Student: The target is a group-specific protein from Bacillaceae, possibly just one domain of it. Its site combines helical surface with neighboring loops, and the binder is a 67-residue minibinder.

Target: MSTEKEAVGEYIRNLQGKGFQFKEDAIGFIYFGMDYANANEKLVKIAIEMTLKVQKRFDGSFYLSLLETLKSENIQDKREAYQFIKQKQLL

Starting binder: SNEDDEKEIAALLKRARPYVKKNGTTMATLVEEYRRRRAAAGRPDPDGDIDMDAFLSWVSAVIDADQ

The predicted pose of the binder on its target:
Amino acid sequence: MSTEKEAVGEYIRNLQGKGFQFKEDAIGFIYFGMDYANANEKLVKIAIEMTLKVQKRFDGSFYLSLLETLKSENIQDKREAYQFIKQKQLL
Amino acid sequence: SNEDDEKEIAALLKRARPYVKKNGTTMATLVEEYRRRRAAAGRPDPDGDIDMDAFLSWVSAVIDADQ
């Protein structure tokens, strides 16, 4: 039985294994945003992935803005998130 | 992982959510304002690396000043 926070932690660890750097404050900010937006781990992972694709690095403000938007639009899967982002011309 | 830090953050979020709603802003906007102010004061925080204690203290002060 996986946990929501364990899945995000494993996802970040996998990204670090691929060469992405997440300083301690960046990791803390990811969880801060998760708590603030009341987002589940799936949505958090989507927001992290899209942030890296758009910004080419982790940007806390972009991540949080995207997470808040996805939550308010009730977007819950990656394909839907991609379509939303393309519609708003964020890519 | 400190229980006291987690409770303090939760208490701040309970105050921050109504402030954000009342002022028609977003938490992401507050983060950007904090980063701009830090840069103007001497650039202590590089992009993507936010001093969480300083940010939360600043947000608390902003909420307190909003009468």

What does the site offer?

Tutor: The target's helices present aromatic F29, F32 and Y36, aliphatic L64, and polar residues including D25, D35, S61, S65 and E68. Its loops add K23, N38, R57 and D59. Every structure and outcome here is a computed prediction, with no laboratory measurement behind it. Each mutant is compared with the parent, meaning the best design so far.

Student: Binder D51, in a loop, grazes target D25. Would you estimate that D51H improves, impairs or maintains binding?

Tutor: It likely improves predicted binding, and the mutant becomes the parent. H51 also only grazes target D25. Removing a negative charge near another may help, though the contacts show no clear cause.

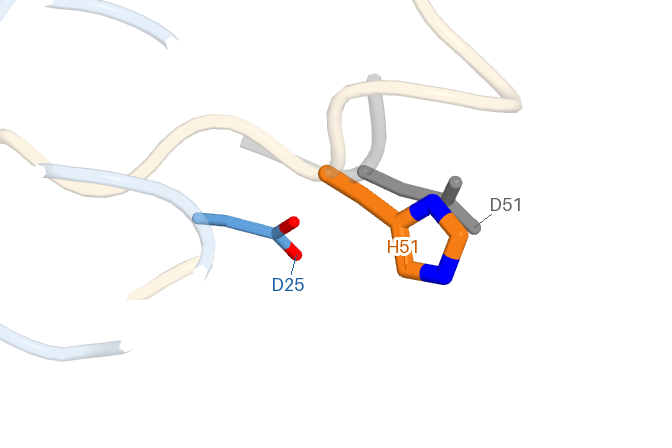
Binder D51H beside target D25, with the old side chain gray, the new one orange and the target residue blue. In every panel, a dashed line is a polar contact in that particular model; the discussion ignores those that don't recur across predictions.

Student: Binder L13, in helix 1, rests against target F32, D35 and Y36. Does L13I leave the target more firmly bound?

Tutor: Yes, far more firmly in the prediction, so L13I is carried forward. I13 keeps the same partners, while binder F55 gains contact with target F29 and binder D47 gains a backbone hydrogen bond to target R57. Isoleucine branches closer to the backbone than leucine, which may let the surrounding interface settle more snugly.

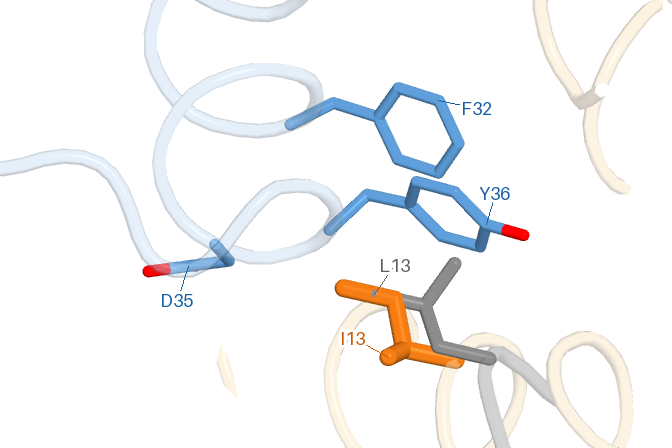
Binder L13I with target F32, D35 and Y36.

Student: Binder P18, in helix 1, has no lasting contact with the target. How does P18K compare with the parent in affinity?

Tutor: Its predicted affinity closely matches that of the parent, which stays. K18 finds no steady partner either, and binder A28 loses contact with target L64. This position probably lies outside the interface.

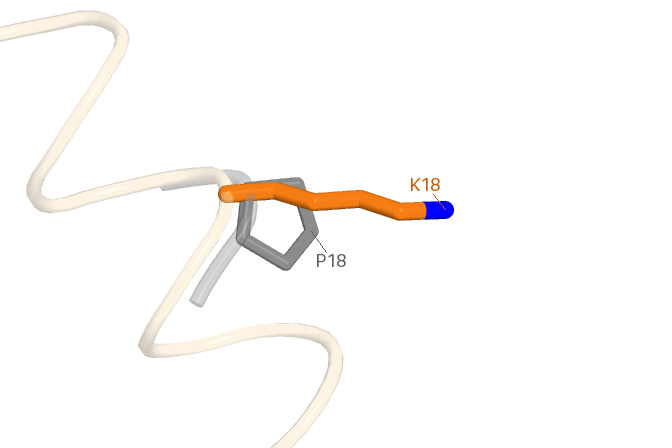
Binder P18K, with no target residue near enough to draw.

Student: Binder M52, in helix 3, lies against target D25, G28, F29 and F32. Does M52K reduce binding?

Tutor: Yes, it is predicted to reduce it sharply. Of those target residues, K52 retains only G28. Methionine's flexible, nonpolar chain suits aromatic surfaces, whereas lysine's charge is probably too costly to bury there.

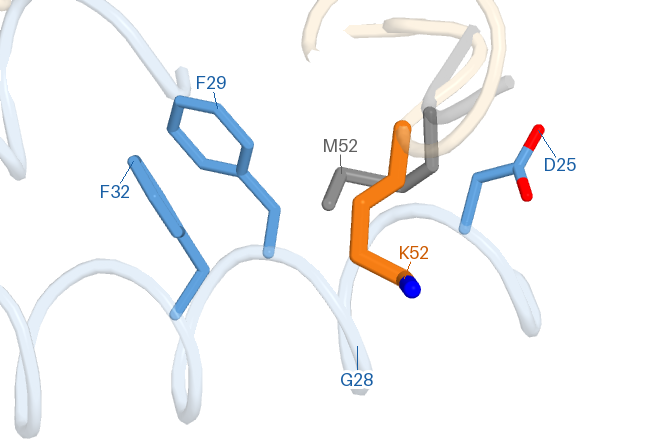
Binder M52K with target D25, G28, F29 and F32.

Student: Binder I13 sits against target F32, D35 and Y36. Could I13Y boost binding?

Tutor: No, modelled binding drops steeply. The mutant cannot be placed reliably on the target, so its contacts are unknown. A large ring with a hydroxyl may simply not fit a space that accepts leucine or isoleucine.

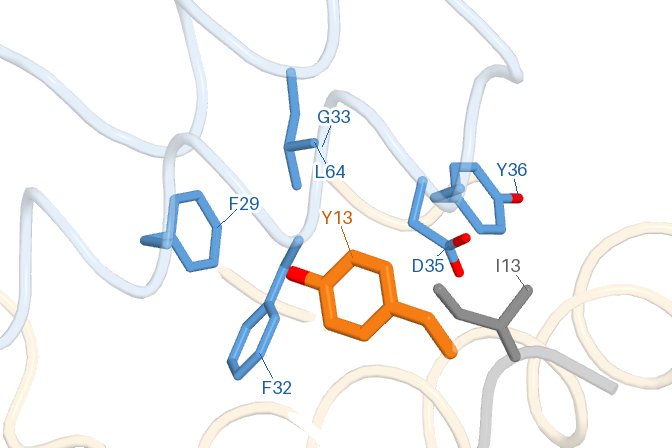
Binder I13Y with nearby target residues, including F32, D35 and Y36.

Student: Binder H51 just brushes target D25. In what direction, if any, would H51Y move binding?

Tutor: Predicted binding stays put, and the parent keeps histidine. Y51 brushes target D25 too, while the backbone hydrogen bond between binder D47 and target R57 disappears. With so little contact, the choice of ring seems unimportant.

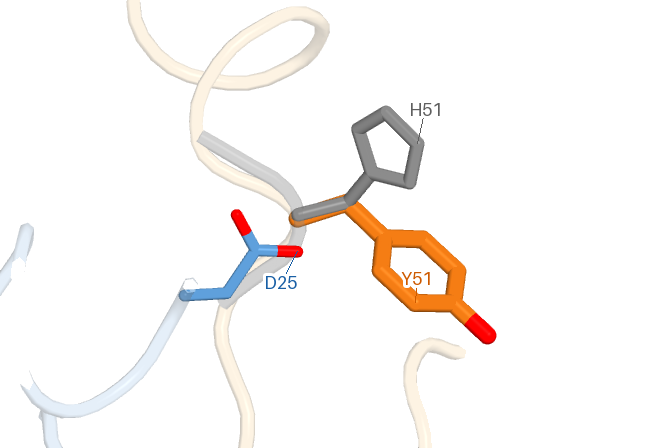
Binder H51Y beside target D25.

Student: Binder V59, in helix 3, makes no consistent target contact. What is your estimate for V59L: improved, impaired or maintained binding?

Tutor: Improved, according to the prediction, so V59L joins L13I+D51H in the parent. L59 lightly touches target F32. The longer side chain may fill space at the edge of the hydrophobic patch, though such faint contact is only a partial explanation.

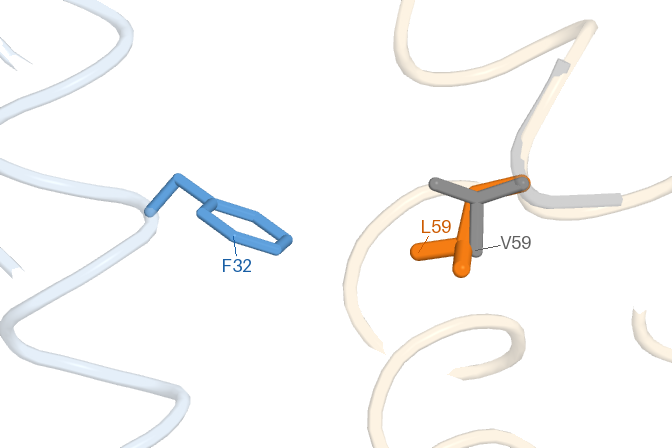
Binder V59L with target F32.

Student: Binder A28, in helix 2, has been seen against target L64 and S65, with a backbone hydrogen bond to target E68. Is the target held more firmly with A28N?

Tutor: No, it is expected to be held just as firmly, so alanine stays. N28 keeps those interactions and adds packing and a hydrogen bond with target S61, while binder I50 reaches target G60. However, binder V31 and E32 stop packing against target S61, so gains and losses may cancel.

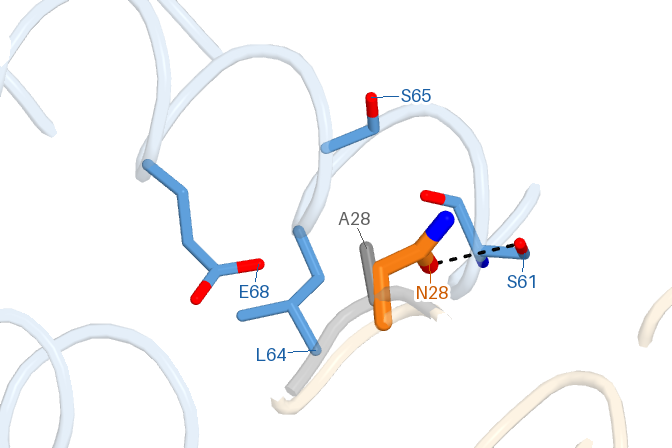
Binder A28N with target S61, L64, S65 and E68.

Student: Binder A16, in helix 1, skims target Y36. How does the affinity of A16L compare with the parent's?

Tutor: It is predicted to fall far short. L16 presses on target Y36, binder I50 meets target S61, and binder D49 forms a salt bridge with target R57 but nears the like charge of target D59. Meanwhile, binder A28 and V31 lose target L64 and F29, respectively, and binder E32 loses its hydrogen bond to target S61. The added bulk seems to disturb how helix 2 sits.

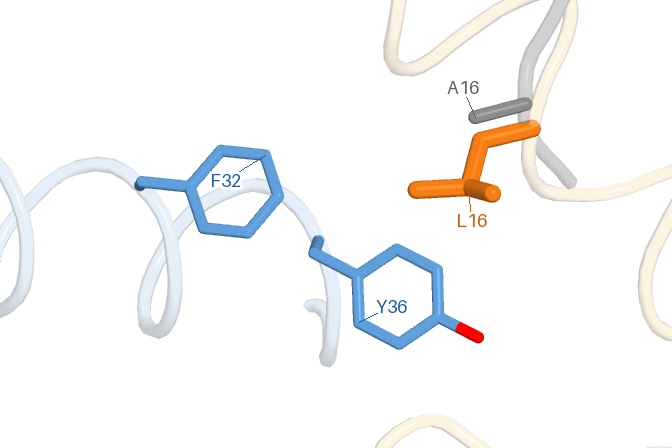
Binder A16L with target F32 and Y36.

Student: Binder E32, in helix 2, leans on target S61 and hydrogen-bonds to it. Does E32N weaken binding?

Tutor: No, computed binding holds, and the parent is unchanged. N32 gives up the packing but keeps the hydrogen bond, suggesting that a neutral polar group serves this serine about as well as a charged one.

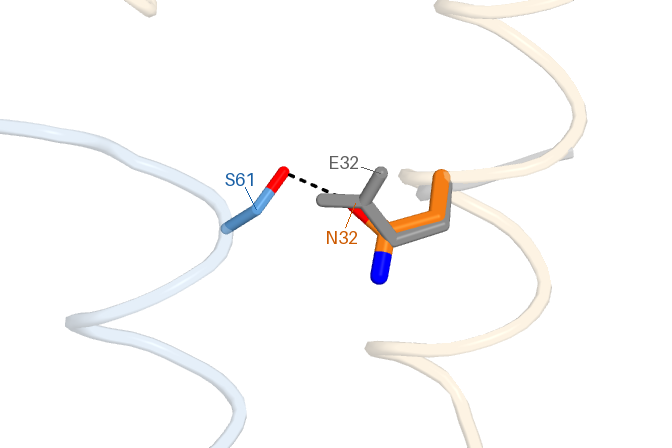
Binder E32N with target S61.

Student: Back at binder A16, with its light touch on target Y36, could A16F strengthen binding?

Tutor: No, it is predicted to weaken it greatly. F16 lies against target F32 and binder D47 gains a salt bridge with target K23, but binder M52 loses target D25. As with leucine, new contacts apparently fail to compensate for crowding.

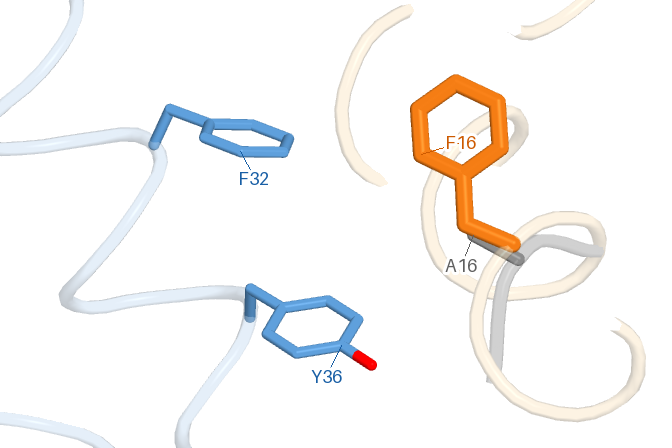
Binder A16F with target F32 and Y36.

Student: Binder I50, in the loop before helix 3, rests on target F29. Which way, if at all, would I50R move binding?

Tutor: Steeply downward, in the prediction. R50 leaves target F29 and only grazes target D25, and the binder shifts position. Binder M27 loses target L64, and binder D49 loses its salt bridge to target K23. Replacing a nonpolar contact with a charge probably unseats the loop.

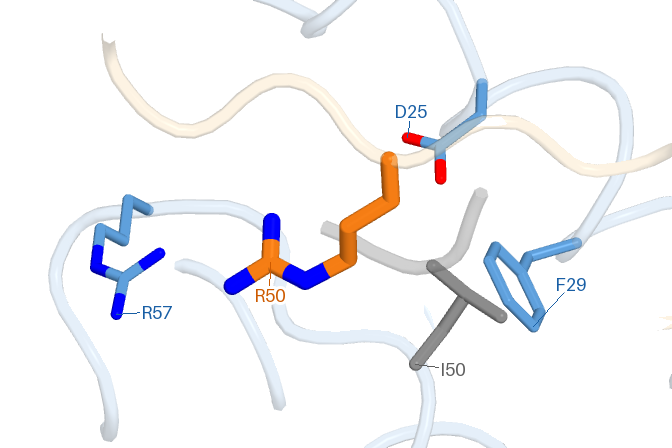
Binder I50R with target D25, F29 and R57.

Student: Given that same contact between binder I50 and target F29, would you expect I50F to improve, impair or maintain binding?

Tutor: I would expect it to impair binding. F50 still meets target F29, binder D49 packs against target K23, and binder M52 gains a backbone hydrogen bond to target D25. Yet binder M27 loses its backbone hydrogen bond to target E68. Shape appears to matter here as well as hydrophobicity.

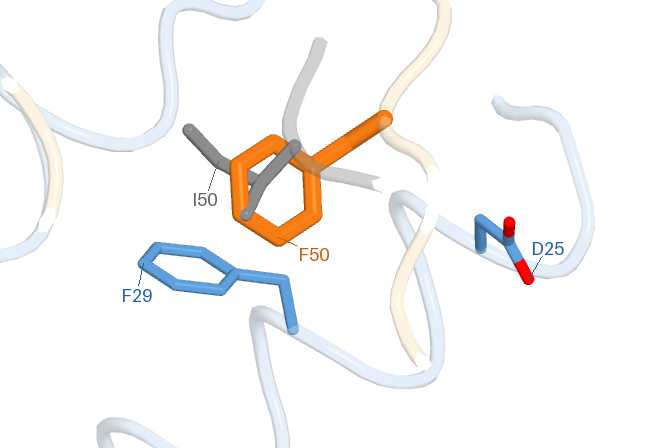
Binder I50F with target D25 and F29.

Student: Binder R17, in helix 1, lies along target Y36 and hydrogen-bonds to target N38 and the backbone of target D35 and Y36. Does R17L give a firmer hold?

Tutor: No, the modelled hold is less firm. L17 keeps contact with target Y36, but its side chain cannot form hydrogen bonds, which probably explains the loss. Binder R35 also comes near target R57, another positive charge.

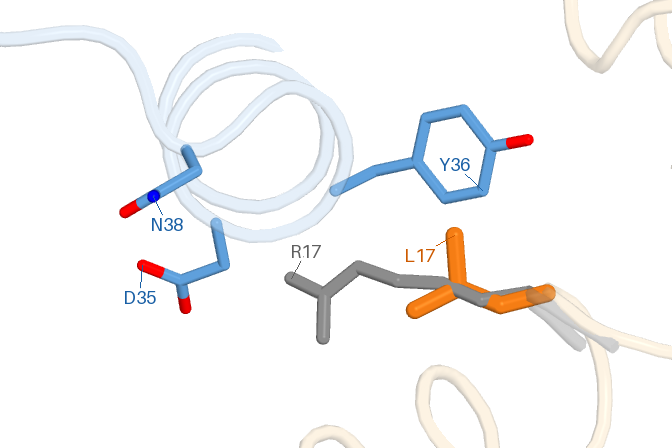
Binder R17L with target D35, Y36 and N38.

Student: Binder H51 has only glancing contact with target D25. How does H51D, restoring the starting residue, compare in affinity?

Tutor: It is predicted to match the parent closely, so histidine remains. D51 sits near the like charge of target D25, binder R35 approaches target R57, and binder I50 gains contact with target G60. Histidine's earlier advantage is not evident with L13I+V59L present, and the contacts do not settle why.

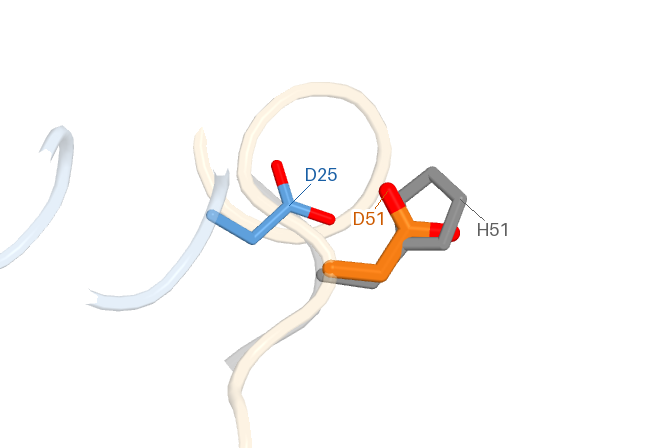
Binder H51D beside target D25.

Student: Binder M27, in helix 2, nestles among target F32, Y36 and L64, with a backbone hydrogen bond to target E68. Does M27S reduce binding?

Tutor: Yes, predicted binding falls severely, and no dependable bound arrangement emerges. Serine is presumably too short and polar to span those hydrophobic side chains.

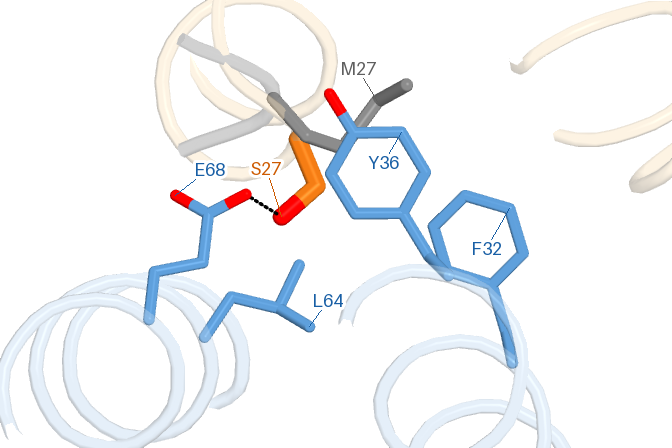
Binder M27S with target F32, Y36, L64 and E68.

Student: Binder D49, in the loop, forms a salt bridge with target K23. Could D49N boost binding?

Tutor: No, binding is expected to stay level, and the substitution is not kept. N49 merely brushes target K23 and A26. The salt bridge seems to contribute little, perhaps because water competes for both charges.

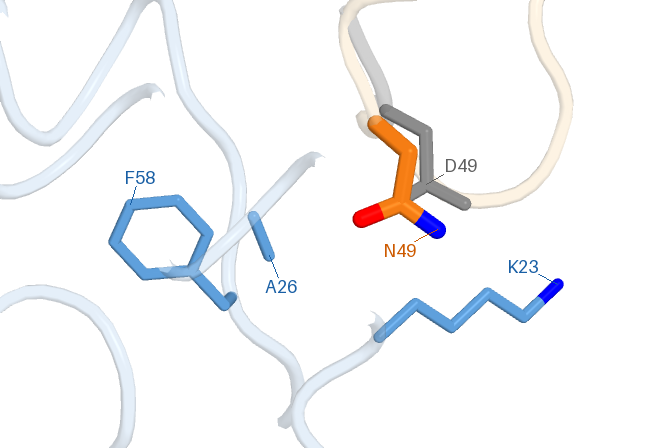
Binder D49N with target K23, A26 and F58.

Student: Binder A16 still makes only faint contact with target Y36. In what direction, if any, would A16W take binding?

Tutor: Far downward, as modelled, with no trustworthy placement from which to read contacts. Together with leucine and phenylalanine, tryptophan suggests that this position has little room to spare.

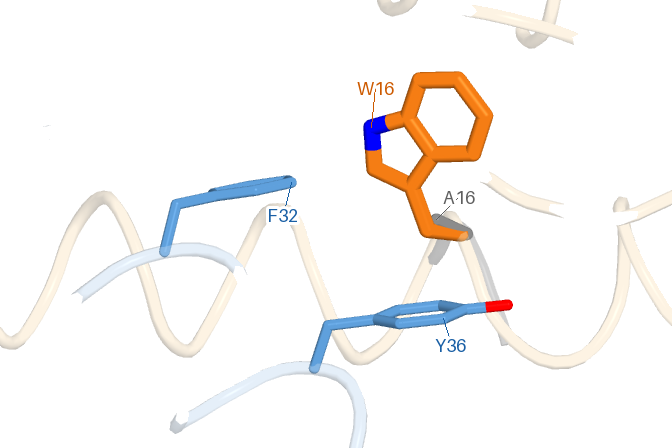
Binder A16W with target F32 and Y36.

Student: Which design ranks best overall?

Tutor: The one carrying L13I+D51H+V59L. It is predicted to bind far better than the start, and its interface is modelled with confidence.

Its sequence: SNEDDEKEIAALIKRARPYVKKNGTTMATLVEEYRRRRAAAGRPDPDGDIHMDAFLSWLSAVIDADQ

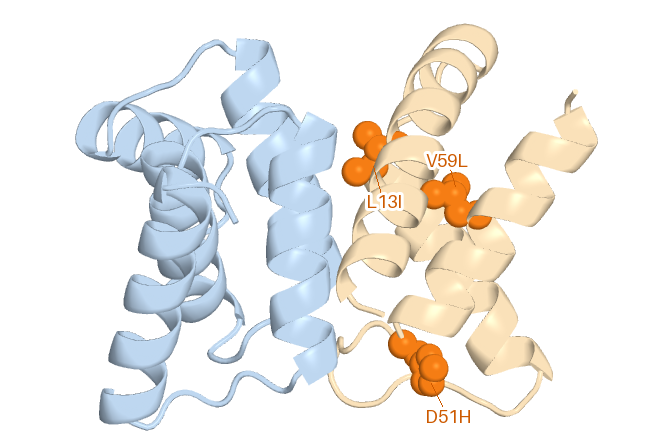
The whole final complex, with the target pale blue, the binder pale orange and the side chains that differ from the start as orange spheres.

Student: What does this target want from a binder?

Tutor: The predictions favor well-fitted nonpolar side chains over target F29, F32, Y36 and L64. On the binder, that means isoleucine at 13 and 50, methionine at 27 and 52, and leucine at 59. Binder F55 and L56 also cover this patch, although no mutant tests them. At binder position 17, arginine is favored, probably for its hydrogen bonds.

Binder positions 18, 28, 32 and 49 tolerate the substitutions tried, and the benefit of histidine at 51 seems to depend on context. The predictions argue against bulk in place of binder A16, tyrosine at 13, phenylalanine at 50, positive charge at 50 or 52, and a small polar residue at 27.